# Refining a nanobody against a Frigoribacterium immunity protein

The starting design is a nanobody that lays its CDR3 loop along a strand of its target, immunity protein 51 of a Frigoribacterium polymorphic toxin system, while CDR2 rests on a helix.

Target sequence: MTTVEATVATIEAEGLDRFRYVIGDGHANEMDALVLTERDGVWTSFFTSERAAVMTTSIRTYENLSDALDDFLHLMRQRAELEVLMTRVRGSNSIAHEE

Starting nanobody: QVQLQESGGGLVQAGGSLRLSCAASGRTVSIGIMGWYRQAPGKEREFVATIKGTGSTNYADSVKGRFTISRDNAKNTVYLQMNSLKPEDTAVYYCAATSAYYGGGGPIRESDYDYWGQGTQVTVSS

The two are predicted to dock like this:
């Protein structure tokens, strides 16, 4: 069974803790974060915007914590891959000043 | 839903040691980060140390090398071993815990903690 502590340890070992995240019943006012929370036995993940608003297109639900944590780690790894791709795109377009 | 109970405070001579304990009870699955803060009379409460469920620690510069935070996840208890105590360590020491695991946002701010103990007095005589 995957635990929150084991998942967090993996996140830290892979350097993924440079990306903001929240796991648990915390107050979901973090900006630009991946959030995993639970209500009434249903686990839900989502990204928040720079205004700390839930990005509704990112909402995923899970029947159990283990599946939620596996997907959470997957999503954290995708953030790292996107970071690499965006760095290469900006490097290729260094003459252009549009974003 | 979480209660924190500190113990182990008291009076000690400079150069001495104390070990503080803080036991968390209640719903424990969401406790991600535990820490210690302290407040001397007439001063603002200040950060002392934090520990994550993974065992990762962080310390205030003023206590680094003298204080050690540790955590027993099975008992949901955090400890603060305080060695080489100085009169300026005199304060009420508060245990704190978050309701969730927060990462990637830099150091945890005092306002991020959802649960606080009532505090335990540490007095270091010269």
């Amino acid at each position: 069974m995957t635990t929150v502590e084991a998942t967090v340890a993996t996140i830290e070992a892979e350097g993924l803790d440079r990306f903001r995240y929240v796991i648990g019943d915390g107050h979901a006012n973090e900006m630009d974060a991946l959030v995993l929370t639970e209500r009434d036995g249903v686990w839900t993940s989502f990204f928040t915007s720079e205004r700390a608003a839930v990005m509704t297109t990112s909402i995923r639900t899970y029947e159990n914590l283990s599946d939620a944590l596996d997907d959470f780690l997957h999503l954290m790894r995708q953030r790292a891959e996107l970071e690499v791709l965006m760095t290469r795109v900006r490097g290729s377009n260094s003459i252009a000043h549009e974003e | 839903q979480v209660q924190l109970q500190e113990s182990g405070g008291g009076l000690v001579q400079a150069g001495g040691s104390l070990r503080l304990s803080c036991a968390a009870s209640g719903r424990t699955v969401s406790i991600g980060i535990m820490g210690w803060y302290r407040q001397a009379p007439g001063k603002e409460r200040e950060f002392v140390a934090t520990i994550k469920g993974t065992g990762s620690t962080n310390y205030a510069d003023s206590v680094k090398g003298r204080f050690t935070i540790s955590r027993d996840n099975a008992k949901n208890t955090v400890y603060l071993q305080m060695n080489s105590l100085k009169p300026e360590d005199t304060a009420v020491y508060y245990c704190a815990a978050t309701s969730a695991y927060y990462g990637g946002g830099g150091p945890i701010r005092e306002s991020d903690y959802d649960y606080w103990g009532q505090g335990t007095q540490v007095t270091v005589s010269s």

Numbering is sequential along each chain, with no antibody scheme. In CDR3, Y101, G103 and G104 pair backbone to backbone with target I23, Y21 and D17. A100 lies against target G24, and Y102 against target V22 and E30. Y102 and D114 hydrogen-bond to target H27, while D112 sits near the like charge of target E30.

In CDR2, T54 rests on target V8 and A9, and target E12 takes a salt bridge from K52 and a hydrogen bond from S56. In CDR1, R27 forms a salt bridge with target D25.

All structures and effects on binding here are computed, not measured. Residues belong to the nanobody unless marked as the target's.

## 1. S99R/G103W

What happens when two small CDR3 residues become bulky?

Prediction: Predicted affinity falls sharply, and the mutant cannot be placed reliably. S99 only grazes the target's G24–H27 stretch, but G103 pairs with the backbone of target Y21, where tryptophan may not fit. Either substitution could be responsible, and neither is kept.

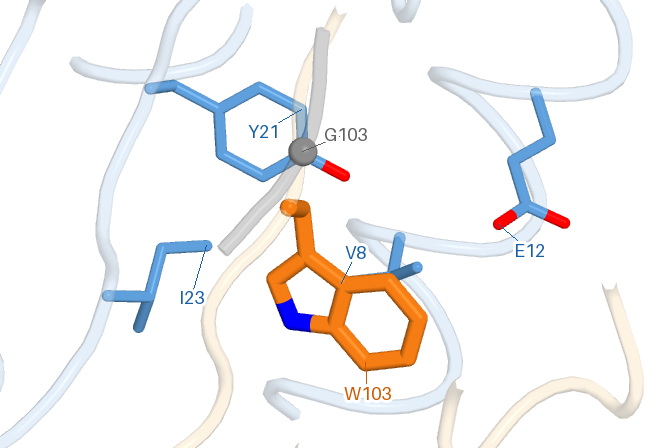
G103W near target V8, E12, Y21 and I23, with the old side chain gray, the new one orange and target residues blue. Throughout, dashed lines are the polar contacts of just the one model drawn; a bond that most other predictions lack is treated as absent in the text.

## 2. N58Y

Does an aromatic ring at this CDR2 position matter?

Prediction: N58Y is predicted to be harmless but no help, so the starting design stays. Neither side chain holds a target contact. The R27 and K52 salt bridges and T54's packing on target A9 disappear at no evident cost.

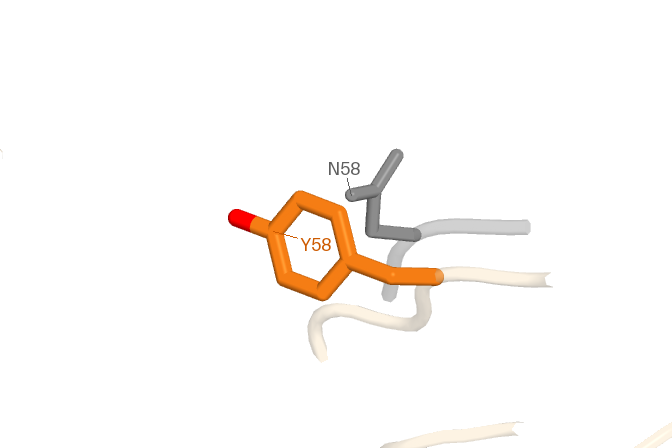
N58Y, with no target residue close enough to draw.

## 3. I31T/S99D

How does a CDR1 threonine combine with a CDR3 aspartate?

Prediction: The mutant underperforms the starting design in silico and is dropped. T31 gains only a glancing contact with target E5, while D99 brings negative charge near target D25, probably a repulsion. R27 loses its salt bridge, and G104 its backbone bond to target D17.

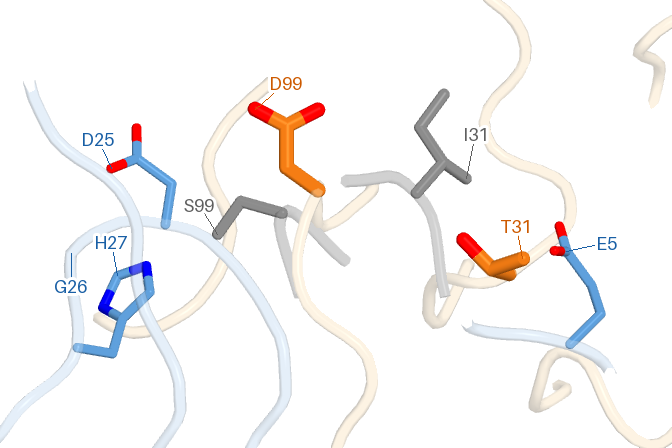
I31T/S99D with target E5, D25, G26 and H27.

## 4. I31R/S99D

What if arginine accompanies that aspartate instead?

Prediction: Predicted affinity rises, making this the best design so far. R31 brushes target E5, D99 has no lasting contact, and R27's salt bridge is lost again. Only position 31 differs from mutant 3, so arginine is favored over threonine here, perhaps because positive charge suits the acidic helix.

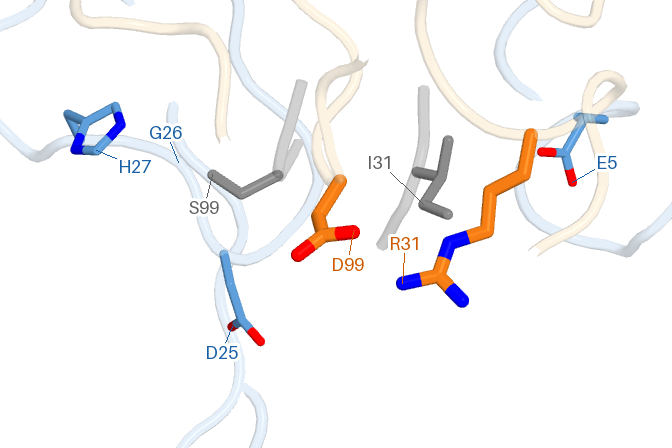
I31R/S99D with target E5, D25, G26 and H27.

## 5. A100V/Y102V

With I31R/S99D carried forward, how do two CDR3 valines fare?

Prediction: This mutant is predicted to bind far more weakly and is discarded. No dependable pose emerges. Branched valine may crowd target G24 where alanine fits, or be too short to replace tyrosine against target V22 and E30.

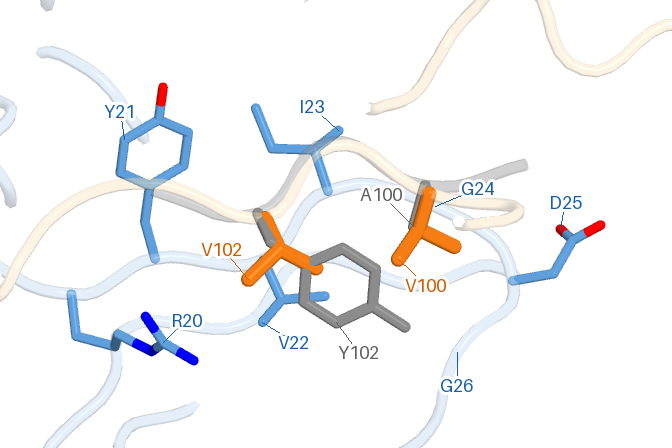
A100V/Y102V along target R20 through G26.

## 6. K52I/D114A

What follows from removing a charge from both CDR2 and CDR3?

Prediction: Predicted affinity decreases steeply, and the pair is rejected. Isoleucine cannot keep K52's salt bridge with target E12, and A114 loses a faint touch on target H27. Y101's packing on target E5 and Y102's bond to the target H27 backbone also go, suggesting a wider loosening.

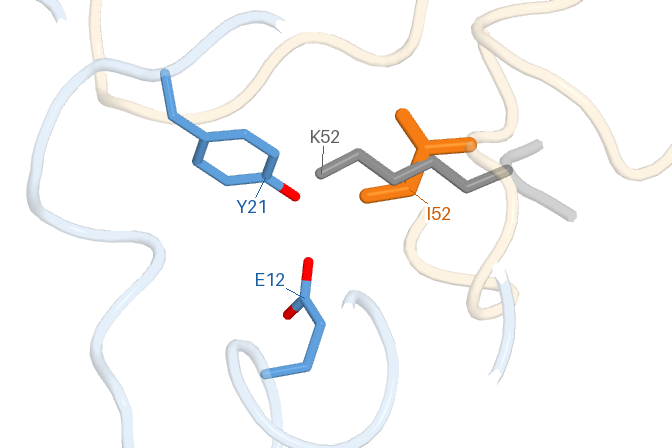
K52I beside target E12 and Y21.

## 7. N58Y/D114A

How does the CDR2 tyrosine do alongside alanine at 114?

Prediction: The combination is predicted to be very harmful and is not kept. Its placement is uncertain. In the best design so far, N58 has no steady partner and D114 only skims target H27, so contacts do not explain the drop.

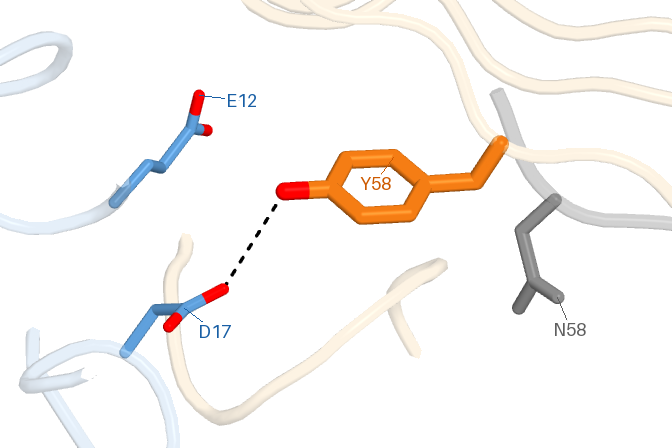
N58Y near target E12 and D17.

## 8. T28F/D114A

What about a CDR1 phenylalanine with the same alanine?

Prediction: In silico, the mutant underperforms by a wide margin and is set aside. It finds no convincing pose, although T28 has no stable contact to lose. D114A is common to mutants 6 to 8, but none of them isolates it.

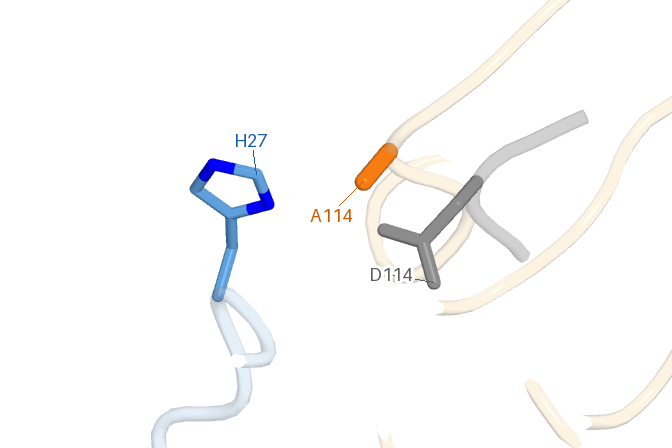
D114A beside target H27.

## 9. T54Y/Y101W

How does the target helix respond to larger aromatic side chains?

Prediction: Predicted binding is much weaker, so neither substitution stays. Both new residues still lie on the helix, and G105 gains a backbone hydrogen bond to target R20. However, position 101 loses its hydrogen bond to target E5, and target E12 loses its polar links to positions 52, 54 and 56. The extra bulk may displace these partners.

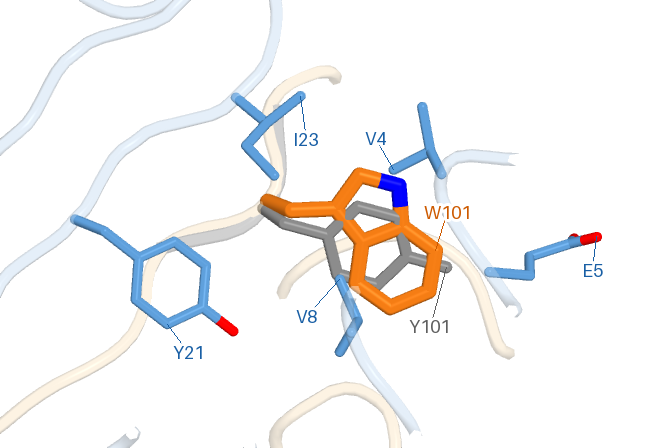
Y101W among target V4, E5, V8, Y21 and I23.

## 10. G103D/G104R

What do charged side chains do in place of these CDR3 glycines?

Prediction: Predicted affinity falls a long way, and the glycines are retained. The mutant has no trustworthy pose. Glycine's small size and flexibility may be what lets this segment pair with the backbone of target Y21 and D17.

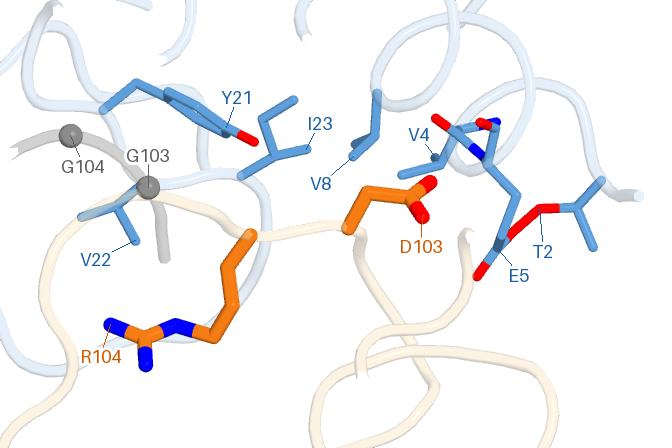
G103D/G104R laid onto the earlier design's pose, with target T2, V4, E5, V8 and Y21 through I23.

## 11. I108R/D112N

What comes of making CDR3 more positive at these two sites?

Prediction: The mutant outperforms the best design so far in silico and replaces it. Neutral N112 removes the like-charge pairing with target E30, a plausible reason. Position 108 has no steady contact before or after, though arginine may suit the acidic surface. Y102 gains packing on target A28 but loses its bond to target H27, and a salt bridge from R109 to target E30 goes.

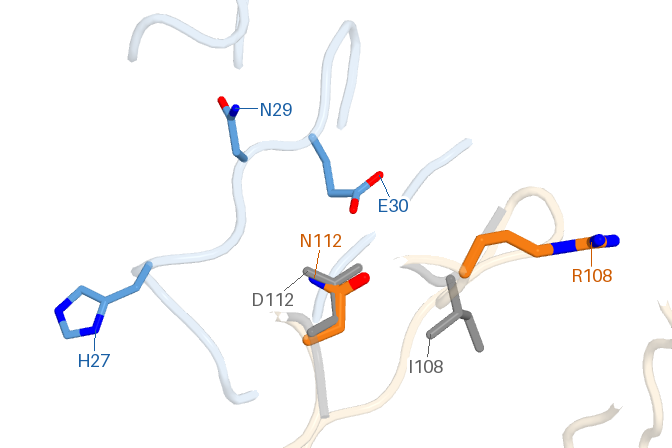
I108R/D112N with target H27, N29 and E30.

## 12. G32F/G104E

Building on mutant 11, what if CDR1 and CDR3 each give up a glycine?

Prediction: Predicted affinity decreases, and both glycines stay. E104 keeps the backbone bond to target D17 and leans on target R18, while F32 loses glycine's light touch on target E5. The nanobody shifts, gaining contacts at target H27 and N29 but losing K52's salt bridge and T54's packing on target V8 and A9, apparently a poor trade.

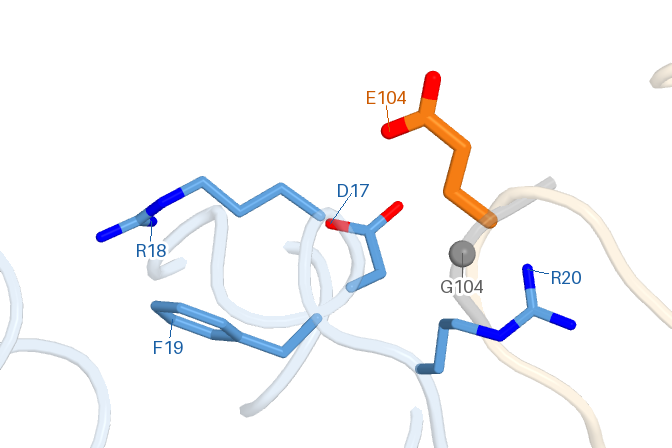
G104E beside target D17, R18, F19 and R20.

## 13. R31Y/G103D

How do tyrosine in CDR1 and aspartate at the target strand fare together?

Prediction: They are predicted to be strongly harmful and are dropped. No reliable complex forms. Every mutant replacing G103 shares this fate, suggesting little room beside target Y21, though each carries a second substitution. Here that one removes the positive charge near target E5.

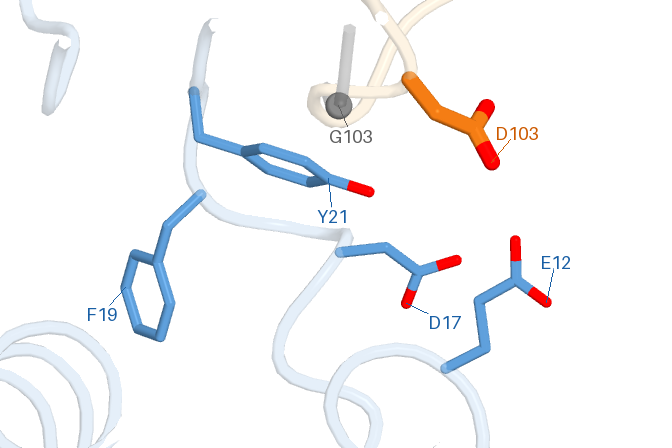
G103D near target E12, D17, F19 and Y21.

## 14. R31L/Y101F

What is the effect of less polar side chains near target E5?

Prediction: The mutant is predicted to bind more weakly and is not adopted. F101 preserves the helix packing and backbone pairing but lacks the hydroxyl that bonds to target E5, and L31 no longer brushes that glutamate. K52's salt bridge and T54's packing on target V8 and A9 also vanish, so the polar groups may help seat the nanobody.

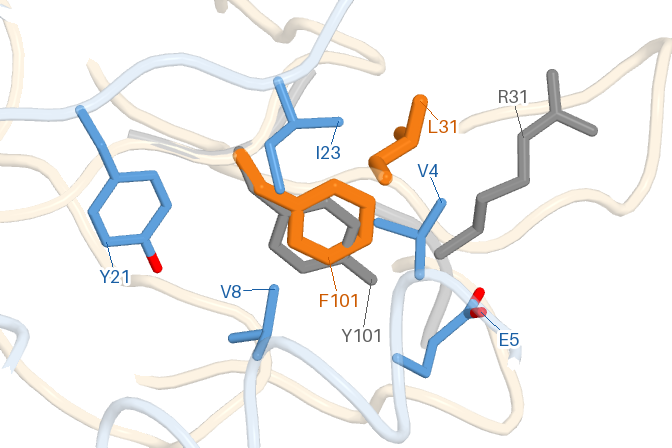
R31L/Y101F with target V4, E5, V8, Y21 and I23.

## 15. T54V/Y102W

How do two conservative swaps at packing positions turn out?

Prediction: Predicted affinity falls, leaving mutant 11 in place. V54 still rests on the helix but cannot hydrogen-bond to target E12. W102 covers target V22 and E30, yet loses tyrosine's contact with target A28 and bond to target D25. Either missing hydroxyl could matter.

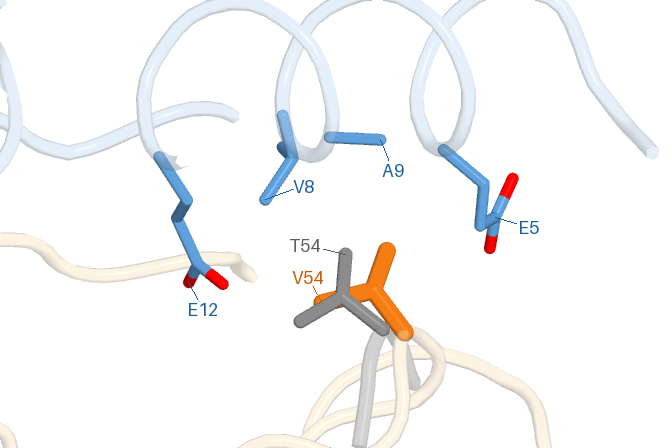
T54V against target E5, V8, A9 and E12.

## 16. A100G/G104N

What if CDR3 gains a glycine at one site and loses one at another?

Prediction: The pair underperforms in silico and is discarded. Without alanine's methyl group, packing on target G24 and D25 fades to a graze. N104 keeps its backbone bond and adds contacts with target R18 and R20, but T54 leaves target A9 and Y102 leaves target A28. The lost packing seems to outweigh the gains.

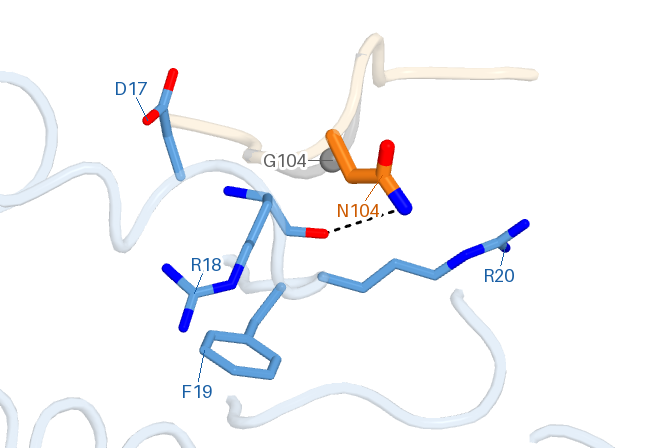
G104N beside target D17, R18, F19 and R20.

## 17. N58Y

What does this tyrosine do when added alone to mutant 11?

Prediction: N58Y is now predicted to be helpful and joins the best design so far. Tyrosine hydrogen-bonds to target D17, probably beyond asparagine's reach. R108 also engages target E30 and N112 bonds to target N29, while Y102 leaves target A28. The same substitution is neutral in mutant 2, so its value appears to depend on the surrounding sequence.

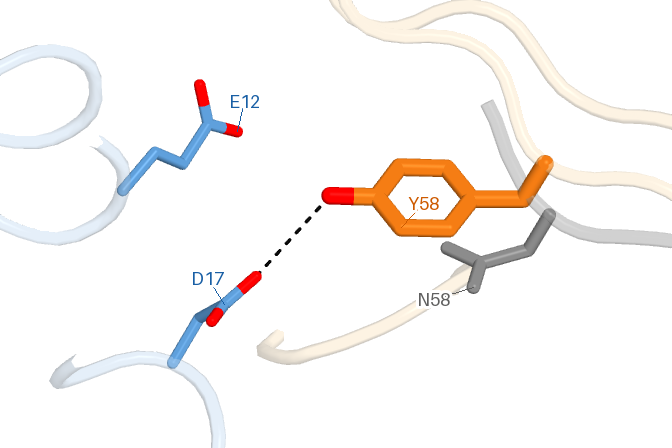
N58Y with target E12 and D17.

## 18. P107Y/D114A

With Y58 in place, what follows from replacing a proline and an aspartate in CDR3?

Prediction: Predicted affinity increases, and both substitutions are kept. Neither new residue holds a target contact, so the effect may come through loop shape. G104 adds a backbone bond to target F19, and R109 takes over from R108 at target E30, forming a salt bridge despite the nearby positive charge of target R20. D114A is evidently tolerable in this setting.

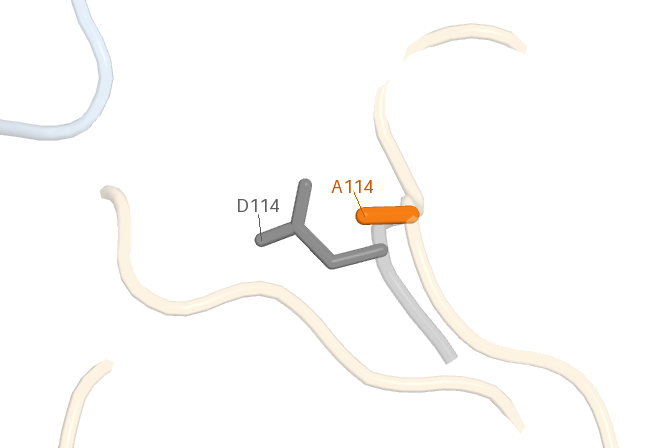
D114A, with no target residue close enough to draw.

## 19. K52I/G105A

How does isoleucine in CDR2 combine with an added methyl group in CDR3?

Prediction: Predicted affinity is about unchanged, and the pair is not adopted. I52 gives up the salt bridge and only skims target V8 and E12, while position 105 remains without a steady contact. Losing that bridge is therefore not always costly, which cautions against blaming it alone for mutant 6.

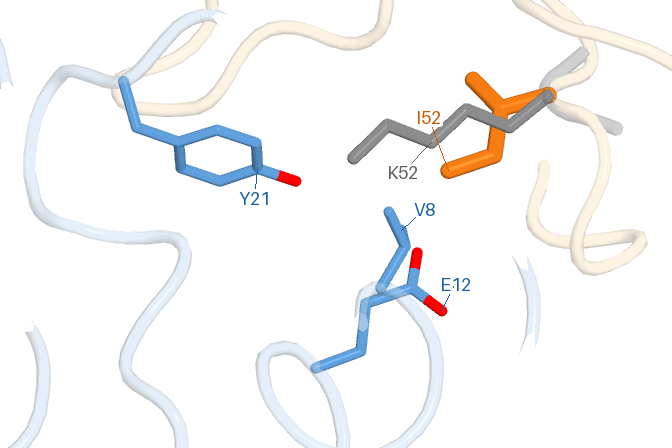
K52I near target V8, E12 and Y21.

## The final design

Mutant 18 is the best overall. It carries I31R/N58Y/S99D/P107Y/I108R/D112N/D114A and is predicted to bind far more tightly than the starting design, with a confidently modelled interface.

Final nanobody: QVQLQESGGGLVQAGGSLRLSCAASGRTVSRGIMGWYRQAPGKEREFVATIKGTGSTYYADSVKGRFTISRDNAKNTVYLQMNSLKPEDTAVYYCAATDAYYGGGGYRRESNYAYWGQGTQVTVSS

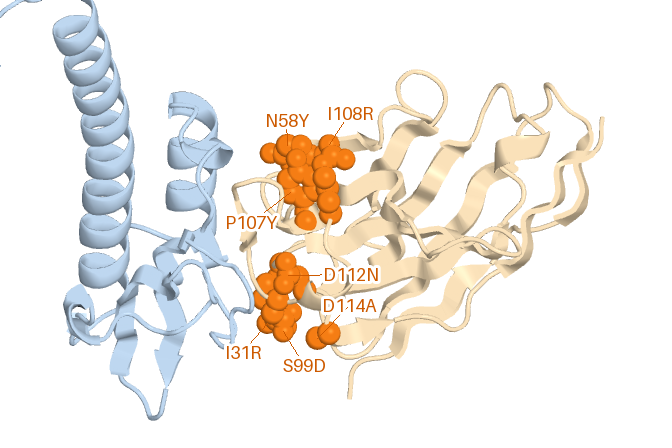
The final complex, with the target pale blue, the nanobody pale orange and side chains that differ from the start as orange spheres.

## What this target wants from a binder

The predictions favor a CDR3 that pairs backbone to backbone with the target strand and the residues just before it: Y101 with target I23, G103 with target Y21, and G104 with target D17 and F19. Around this core they favor a small alanine at 100 against target G24, tyrosine at 101 to cover the helix and bond to target E5, and tyrosine at 102 over target V22 and E30. In CDR2, compact T54 rests on the helix while S56 and K52 meet target E12, though the lysine appears replaceable in some settings.

The predicted gains come from the edges of this core. Arginine is preferred to threonine at 31 near target E5, and neutral or positive residues seem to suit the region around target E30. N58Y, and pairs containing D114A, help only in certain backgrounds.

The predictions argue against replacing G103 or G104, resizing A100, or swapping out the hydroxyl-bearing residues at 54, 101 and 102, even when new contacts appear. These warnings all come from paired substitutions, so each position's share remains an inference.